# Design review of a nanobody against Shewanella pyrimidine/purine nucleoside phosphorylase

A protein surface built mostly from beta strands is chemically awkward to cover. At this site on the Shewanella pyrimidine/purine nucleoside phosphorylase, aromatic and sulfur-containing side chains lie among glutamates, lysines and small hydroxyl-bearing residues. A binder has to bury the nonpolar surface while replacing the hydrogen bonds that the polar groups would otherwise make with water.

Target sequence: MELIEQVAVAKKANIYFEGKVASRSVFFSDGSKQTLGVVLPGEYEFSTSQGEIMHVTSGSFEVLLPNSSTWQAFSEGSQFELAANVSFKIRNNAIAEYCCRYL

Starting nanobody (VHH, 124 residues): QVQLQESGGGLVQPGSSLRLSCAASGFTFDNDNMHWVRQAPGKGPEWVSSISSDQTIINYATSVKGRFSISRDNPSKTLYLQMNSLRPEDSAVYYCARGFPGLEYETPFLLKYRGQGTQVTVSS

The predicted pose of the binder on its target:
Amino acid sequence: MELIEQVAVAKKANIYFEGKVASRSVFFSDGSKQTLGVVLPGEYEFSTSQGEIMHVTSGSFEVLLPNSSTWQAFSEGSQFELAANVSFKIRNNAIAEYCCRYL
Amino acid sequence: QVQLQESGGGLVQPGSSLRLSCAASGFTFDNDNMHWVRQAPGKGPEWVSSISSDQTIINYATSVKGRFSISRDNPSKTLYLQMNSLRPEDSAVYYCARGFPGLEYETPFLLKYRGQGTQVTVSS
Repeated sequence: MELIEQVAVAKKANIYFEGKVASRSVFFSDGSKQTLGVVLPGEYEFSTSQGEIMHVTSGSFEVLLPNSSTWQAFSEGSQFELAANVSFKIRNNAIAEYCCRYL
Repeated sequence: QVQLQESGGGLVQPGSSLRLSCAASGFTFDNDNMHWVRQAPGKGPEWVSSISSDQTIINYATSVKGRFSISRDNPSKTLYLQMNSLRPEDSAVYYCARGFPGLEYETPFLLKYRGQGTQVTVSS
């Protein structure tokens, strides 16, 4: 079991789309933040306000990246990066999970 | 500066229709998810609907699905909400909002990136 240690955890979750996407914010002592997300089957578009690295922690996603016209698959253990101020789409046909780092 | 201005609310009877509009300026409207949210007196904000920047992904809250229709016109930087078969429980101030990931869905985000709202009141 992979653990994140010695973090402050927000008690209130971030809820999107009536809970179809939900994430938990964790804060490190150096001021950096990560979010741990659970995504029910569906299709979603998100926007970024800062750079992000999305790490797939369970299941898989198909992702339409800002510079791509085709969906790419990302399975558990893989990751993808997003620039600030872009939009991207994700979809999944089963429950999947991610860890997002903010740059 | 980011500006969002909602309009089209009013006092109507149950079963009526209304169309809300949101005029946007001060940001790249064409690149953002847009949302409608509403807040009734004494309640927290409730997410109603969203539409992706290219209009290919549309989501609705279960309470409004089949009755409300979200749309956008990117050239005119305008977001719309067609509300049909209105019910008393739809009474609220309706806000349009920009979408950002993370904590941006929570109440502080809704207060930061939203307009003044437009009042919808459904009563007999």

Nothing was measured in the laboratory; all structures and effects on binding were computed predictions. Numbering runs sequentially along each chain and follows no antibody scheme. Every swap was made in the binder, and each variant was compared with the baseline, the best design up to that point.

In the starting model, the binder's CDR2 lay against target Glu43 to Glu45 and Lys89, while CDR1 reached target Glu45 and Ser87. Framework residues covered target Phe17 and Glu18, and CDR3 met target Tyr16, Phe46, Thr48 and Ser49.

## CDR3 near target Tyr16 and Ser49

When introduced together, phenylalanine 100 to arginine and tyrosine 105 to glutamate had essentially no effect on predicted binding. Binder Phe100 had rested against target Ser49, whereas the arginine only grazed target Ser47. Binder position 105 exchanged its packing against target Tyr16 for a backbone hydrogen bond to the same residue, and binder Leu103 settled onto target Phe46. The gains may have offset the losses, and the starting design remained the baseline.

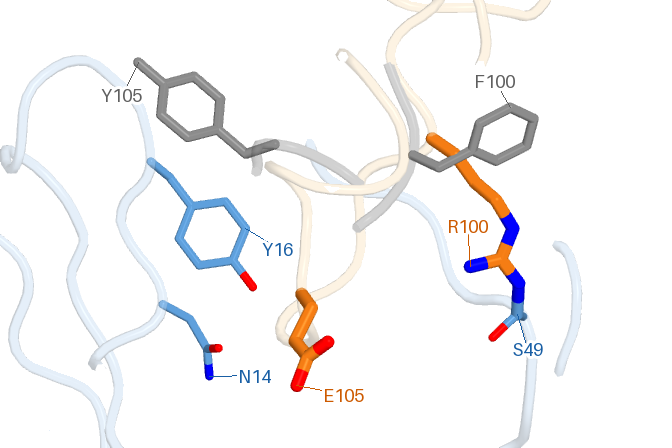
Phenylalanine 100 to arginine and tyrosine 105 to glutamate, with the old binder laid onto the new pose, old side chains in gray, new ones in orange, and target Asn14, Tyr16 and Ser49 in blue. Throughout, dashed lines are the polar contacts of just the one model drawn; the description keeps to bonds found in a majority of the models.

In the leucine 103 to tyrosine variant, the predicted interaction was greatly weakened. The leucine had made only glancing contact with target Tyr16 and Lys33, yet with tyrosine the binder could not be placed reliably. The larger, more rigid side chain may not have fitted, although such light contacts do not explain so large a loss. Leucine was kept.

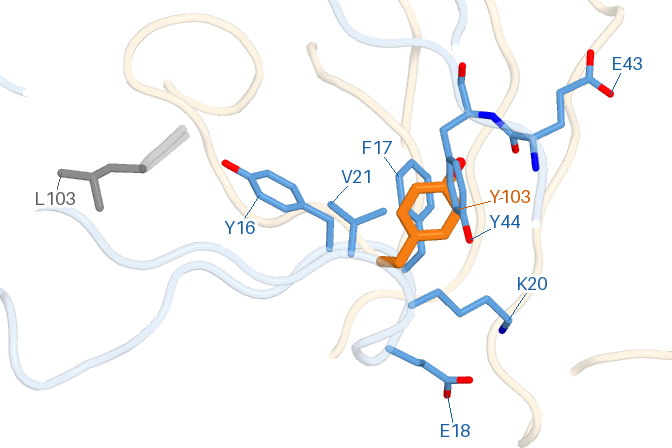
Leucine 103 to tyrosine, laid onto the earlier pose near target Tyr16, Phe17, Glu18 and Tyr44.

## CDR2 and the surface around target Glu45

The serine 53 to tyrosine variant was predicted to bind far worse and was dropped. Binder Ser53 had hydrogen-bonded to target Glu45 through both its backbone and its side chain, and the variant had no dependable pose. A short hydroxyl side chain and the adjacent backbone can hold a carboxylate together, an arrangement that the distant hydroxyl of tyrosine probably could not reproduce.

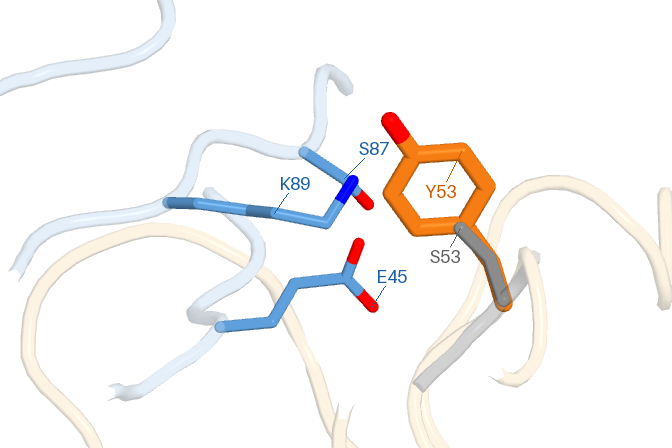
Serine 53 to tyrosine, laid onto the earlier pose beside target Glu45, Ser87 and Lys89.

With asparagine 59 to arginine and glutamate 104 to glutamine in place, the binder was expected to bind far worse. Binder Asn59 had lain against target Phe17, while binder Glu104 had no steady partner. The variant's placement was too uncertain to show new contacts. A long, charged arginine beside the target's aromatic ring was a plausible cause, but the swaps were not separated, and neither was kept.

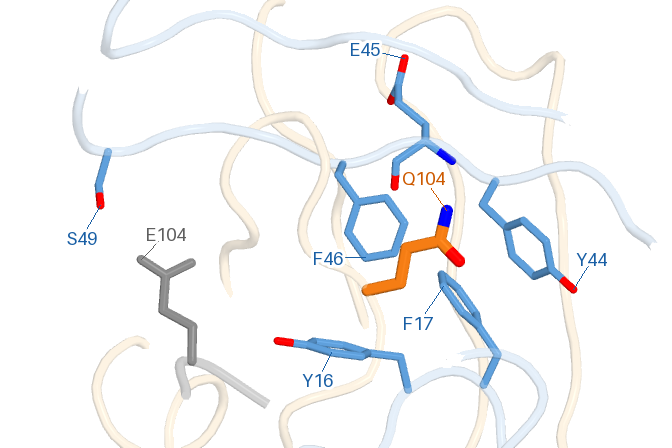
Glutamate 104 to glutamine, laid onto the earlier pose with target Tyr16, Phe17, Phe46 and Ser49.

Swapping aspartate 54 to proline produced a much weaker binder in the prediction, and the baseline stood. Binder Asp54 had formed a salt bridge with target Lys89, despite sitting near the like charge of target Glu45. With proline, no trustworthy pose emerged. Proline removes both the charge and the backbone amide hydrogen and also restricts the loop, costs that probably outweighed any relief from repulsion.

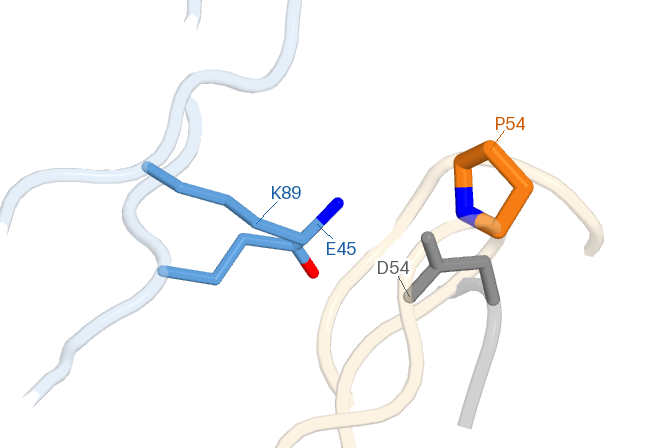
Aspartate 54 to proline, laid onto the earlier pose beside target Glu45 and Lys89.

## The flanks of CDR3

Introduced as a pair, glycine 99 to serine and tyrosine 105 to aspartate improved predicted binding. Binder Gly99 had brushed target Ser47, and the serine had no lasting contact. At binder position 105, packing against target Tyr16 gave way to a faint contact with target Lys33. These contacts do not explain the gain, and neither swap could be credited alone. Both entered the baseline.

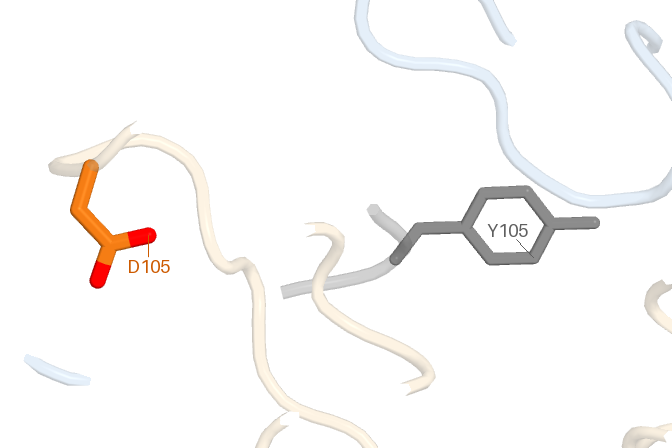
Tyrosine 105 to aspartate, with the old binder laid onto the new pose.

## CDR2 and CDR1 along the target's Glu45 strand

In the variant combining serine 52 to threonine with isoleucine 57 to methionine, the modelled interaction was severely weakened. Binder Ser52 had sat against target Glu45, and binder Ile57 against target Glu43, Tyr44 and Lys89. The variant could not be positioned with confidence and was set aside. Both swaps preserved general chemistry while altering branching, which suggested that shape mattered at one or both positions.

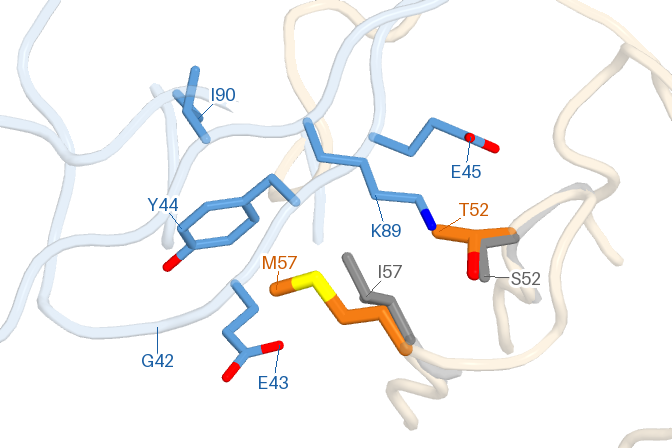
Serine 52 to threonine and isoleucine 57 to methionine, laid onto the earlier pose near target Glu43, Tyr44, Glu45 and Lys89.

The aspartate 32 to phenylalanine variant was computed to bind worse. The aspartate had been at the fringe of target Glu45, and the phenylalanine merely skimmed target Ser87. The ring apparently found little surface to bury, though these marginal contacts left the cause unclear. Aspartate stayed.

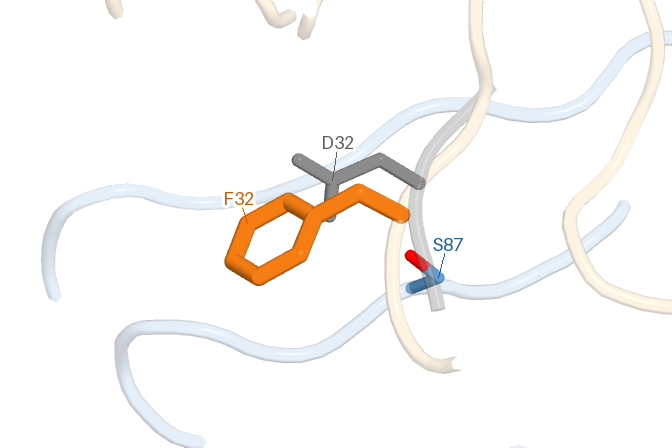
Aspartate 32 to phenylalanine beside target Ser87.

With asparagine 33 to alanine in place, the binder was predicted to bind better. The asparagine had pressed against target Glu45 and hydrogen-bonded to its backbone, whereas alanine touched it only lightly. Elsewhere, binder Glu104 gained a backbone hydrogen bond to target Lys33. The smaller side chain may have let the loops settle more favorably, and the old hydrogen bond may not have repaid the cost of stripping water from an amide. Alanine was carried forward.

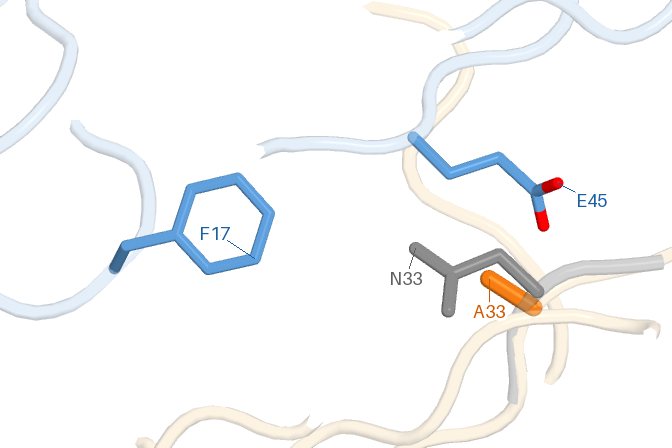
Asparagine 33 to alanine near target Phe17 and Glu45.

## CDR3 across the target's strands

Swapping glutamate 106 to aspartate left predicted binding about level with the baseline. Slight contacts with target Ala10 and Phe27 were replaced by an equally slight one with target Asn14, and binder Ala61 came to rest on target Glu18. The length of the acidic side chain seemed to matter little in this setting, and glutamate was retained.

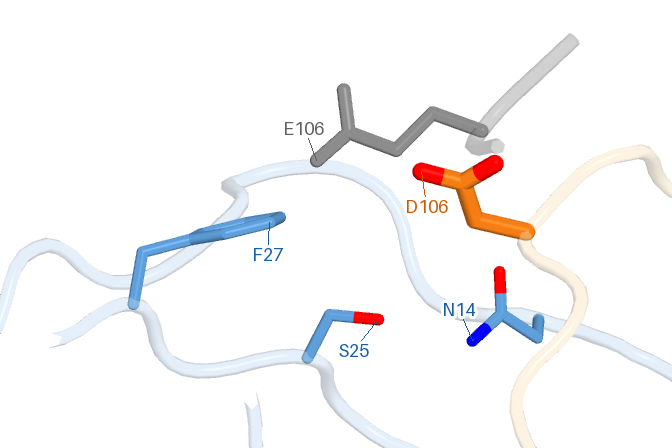
Glutamate 106 to aspartate near target Asn14, Ser25 and Phe27, with the old binder laid onto the new pose.

When introduced into this binder, proline 101 to histidine improved predicted binding. In the baseline, the proline had only grazed target Ser47. The pose shifted, and the histidine nestled among target Phe46, Glu52, Met54, Tyr98 and Cys100. It hydrogen-bonded to target Glu52, Tyr98 and Tyr102, and its backbone paired with that of target Ser47.

Next to it, binder Phe100 gained packing against target Ser47 and Thr48. Binder Gly102 took over the backbone hydrogen bond to target Lys33 from binder Glu104, which also lost a hydrogen bond to target Ser49 and moved away from the like charge of target Glu52. Histidine probably suited this partly polar pocket because its compact ring can pack while both donating and accepting hydrogen bonds. The variant became the baseline.

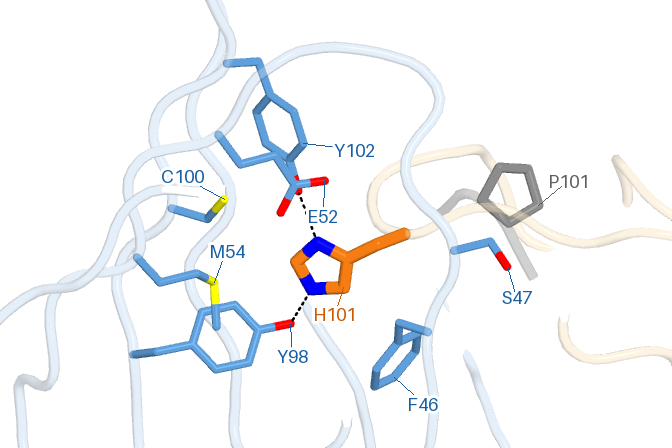
Proline 101 to histidine among target Phe46, Ser47, Glu52, Met54, Tyr98, Cys100 and Tyr102.

In the histidine 101 to tyrosine variant, the computed interaction was weakened. The pose shifted again, leaving the tyrosine against target Ser49 without the histidine's hydrogen bonds. Binder Leu103 moved onto target Phe46, Met54 and Tyr98, while binder Phe100 lost its hold on target Ser47 to Ser49. Tyrosine was probably too large for the pocket, and leucine could cover the nonpolar surface but offered no polar side-chain partner. Histidine was kept.

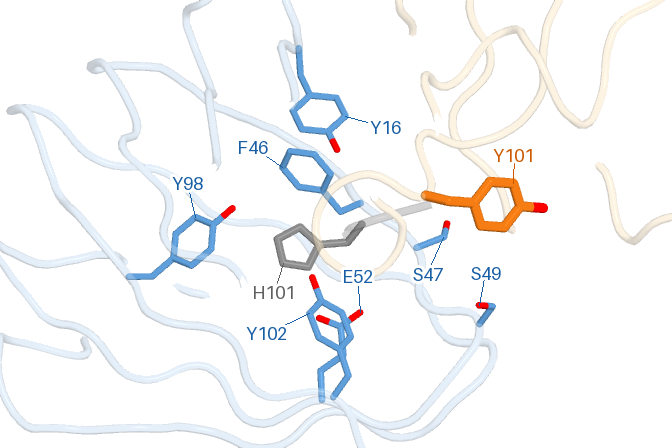
Histidine 101 to tyrosine with target Phe46, Ser47, Ser49, Glu52, Tyr98 and Tyr102.

## CDR1, CDR2 and the middle of CDR3

The variant with asparagine 31 to lysine and aspartate 105 to glutamate was predicted to bind about equally well. Binder position 31 kept its hydrogen bond to target Ser87, presumably because a bond made through the backbone depends little on the side chain. Binder position 105 stayed peripheral, drifting from target Ala13, Asn14 and Ile15 to target Lys12, Ala13 and Asn14. Neither swap was adopted.

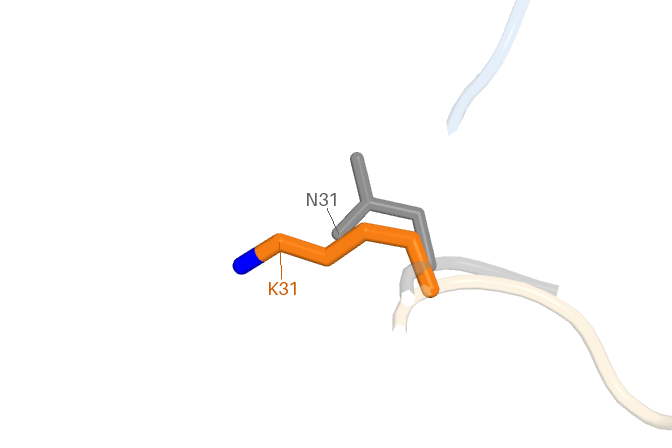
Asparagine 31 to lysine in close-up.

With isoleucine 57 to arginine and leucine 103 to valine in place, expected binding was far worse, and the baseline held. Binder Ile57 had covered target Glu43, Tyr44 and Lys89, and the backbone of binder Leu103 had hydrogen-bonded to target Tyr16. No reliable complex was obtained for the variant. Arginine may have brought positive charge too near target Lys89, or valine's branching may have disturbed the CDR3 backbone, but the two effects could not be told apart.

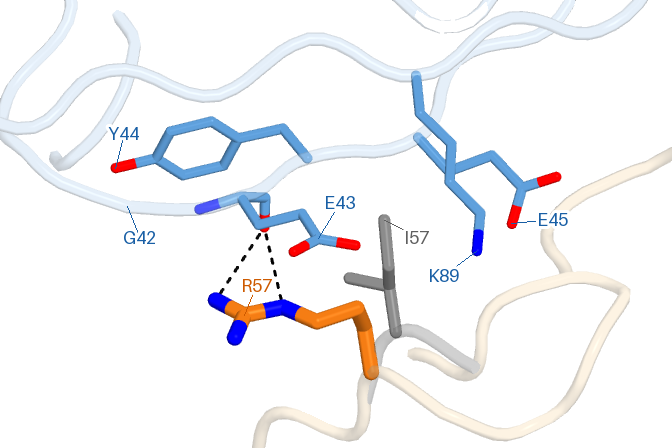
Isoleucine 57 to arginine near target Glu43, Tyr44, Glu45 and Lys89.

Swapping serine 53 to phenylalanine gave a weaker binder in the model. The backbone hydrogen bond to target Glu45 survived, but the side-chain bond was replaced by ring packing. A new hydrogen bond from binder Thr56 to target Lys89 and contact between binder Ala61 and target Glu18 did not make up the difference. As with tyrosine earlier, a bulky ring appeared to serve this carboxylate less well than a small hydroxyl, and serine stayed.

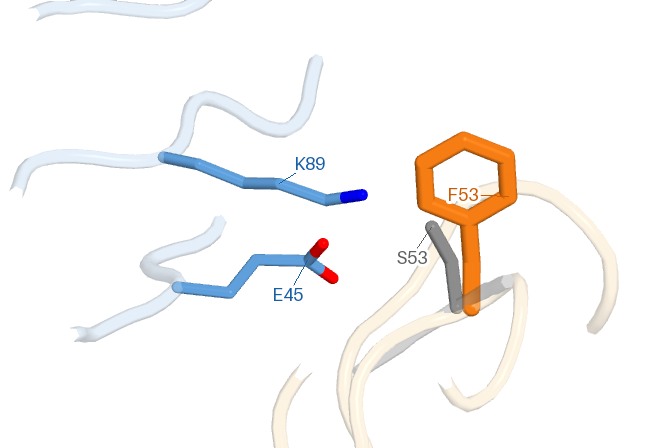
Serine 53 to phenylalanine beside target Glu45 and Lys89.

## CDR3 over target Ser47 to Ser49

Introduced alone, phenylalanine 100 to serine greatly impaired predicted binding and was not kept. The ring had stretched across target Ser47, Thr48 and Ser49, while the serine scarcely reached target Ser47. Binder Pro108 gained contact with target Tyr16, but binder His101 lost its packing against target Met54 and Tyr98 and its hydrogen bond to the latter. The ring therefore seemed to help seat the histidine. Arginine may have been tolerated earlier because it retained bulk, or because there was no histidine yet to support.

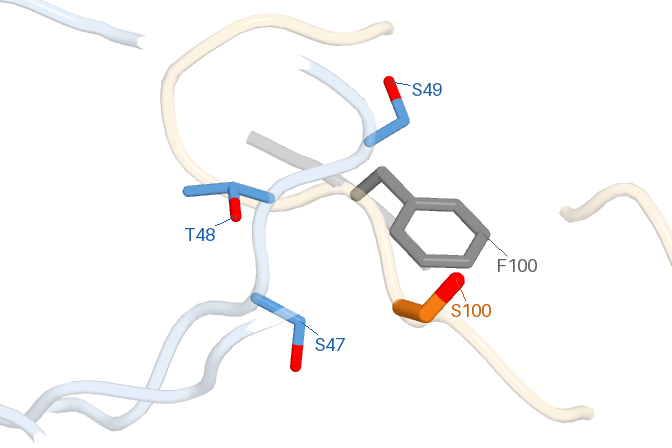
Phenylalanine 100 to serine against target Ser47, Thr48 and Ser49.

In the variant pairing phenylalanine 100 to serine with histidine 101 to methionine, the predicted interaction was much weaker. The serine again made only a passing contact with target Ser47. In a shifted pose, the methionine lay outside the pocket, against target Tyr16 and Phe17. Binder Phe109 also met target Tyr16, and binder Gly102 lost its backbone hydrogen bond to target Lys33. Methionine cannot reproduce histidine's side-chain hydrogen bonds, but its share of the loss was uncertain because the serine swap had been so costly alone. Neither was carried forward.

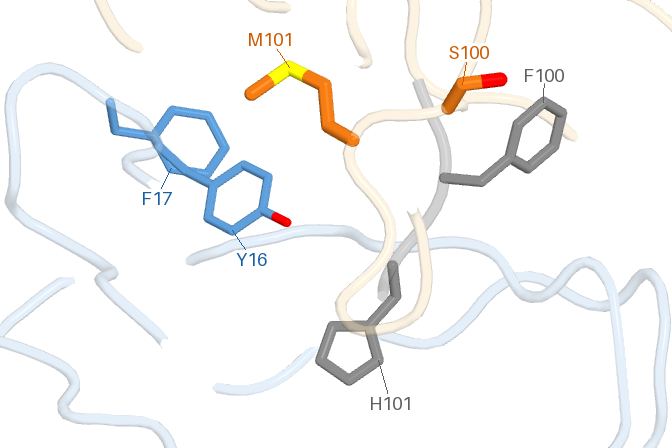
Phenylalanine 100 to serine and histidine 101 to methionine near target Tyr16 and Phe17, with the old binder laid onto the new pose.

## The whole interface

The best design of the series carried asparagine 33 to alanine, glycine 99 to serine, proline 101 to histidine and tyrosine 105 to aspartate. It was predicted to bind far better than the start, and its interface was modelled with confidence. In that model, binder Ala33 lay against target Glu45 and made a backbone hydrogen bond to target Ser47, while binder Glu106 formed a salt bridge with target Lys12.

Final sequence: QVQLQESGGGLVQPGSSLRLSCAASGFTFDNDAMHWVRQAPGKGPEWVSSISSDQTIINYATSVKGRFSISRDNPSKTLYLQMNSLRPEDSAVYYCARSFHGLEDETPFLLKYRGQGTQVTVSS

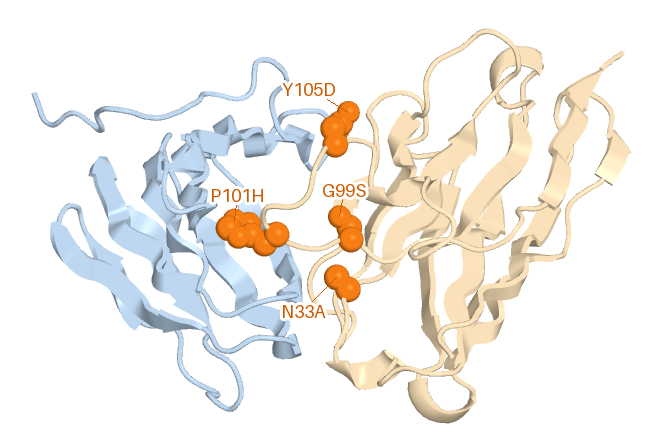
The whole final complex, with the target in pale blue, the binder in pale orange and the side chains that differ from the start as orange spheres.

In CDR3, the predictions favored histidine at binder position 101, a compact ring able to pack against target Phe46 and Met54 while hydrogen-bonding to target Glu52, Tyr98 and Tyr102. They favored a bulky phenylalanine beside it at binder position 100, with the backbone of binder Gly102 and Leu103 bonded to target Tyr16.

Along the target's Glu45 strand, they favored a small alanine at binder position 33, a short hydroxyl at 53 and an aspartate at 54 facing target Lys89. Keeping binder Ser52, Ile57 and Asn59, and adopting Ser99 with Asp105, had support only from paired swaps. Binder Trp47 and Thr62 held the target's Phe17 and Glu18 loop but were never varied. Binder positions 31, 105 and 106 tolerated the alternatives tried.

The predictions argued against large aromatic rings at binder positions 32, 53 and 103, tyrosine in place of binder His101, proline at binder position 54 and serine at binder position 100. Overall, they favored small or hydrogen-bonding side chains around target Glu45 and a well-supported histidine in the pocket.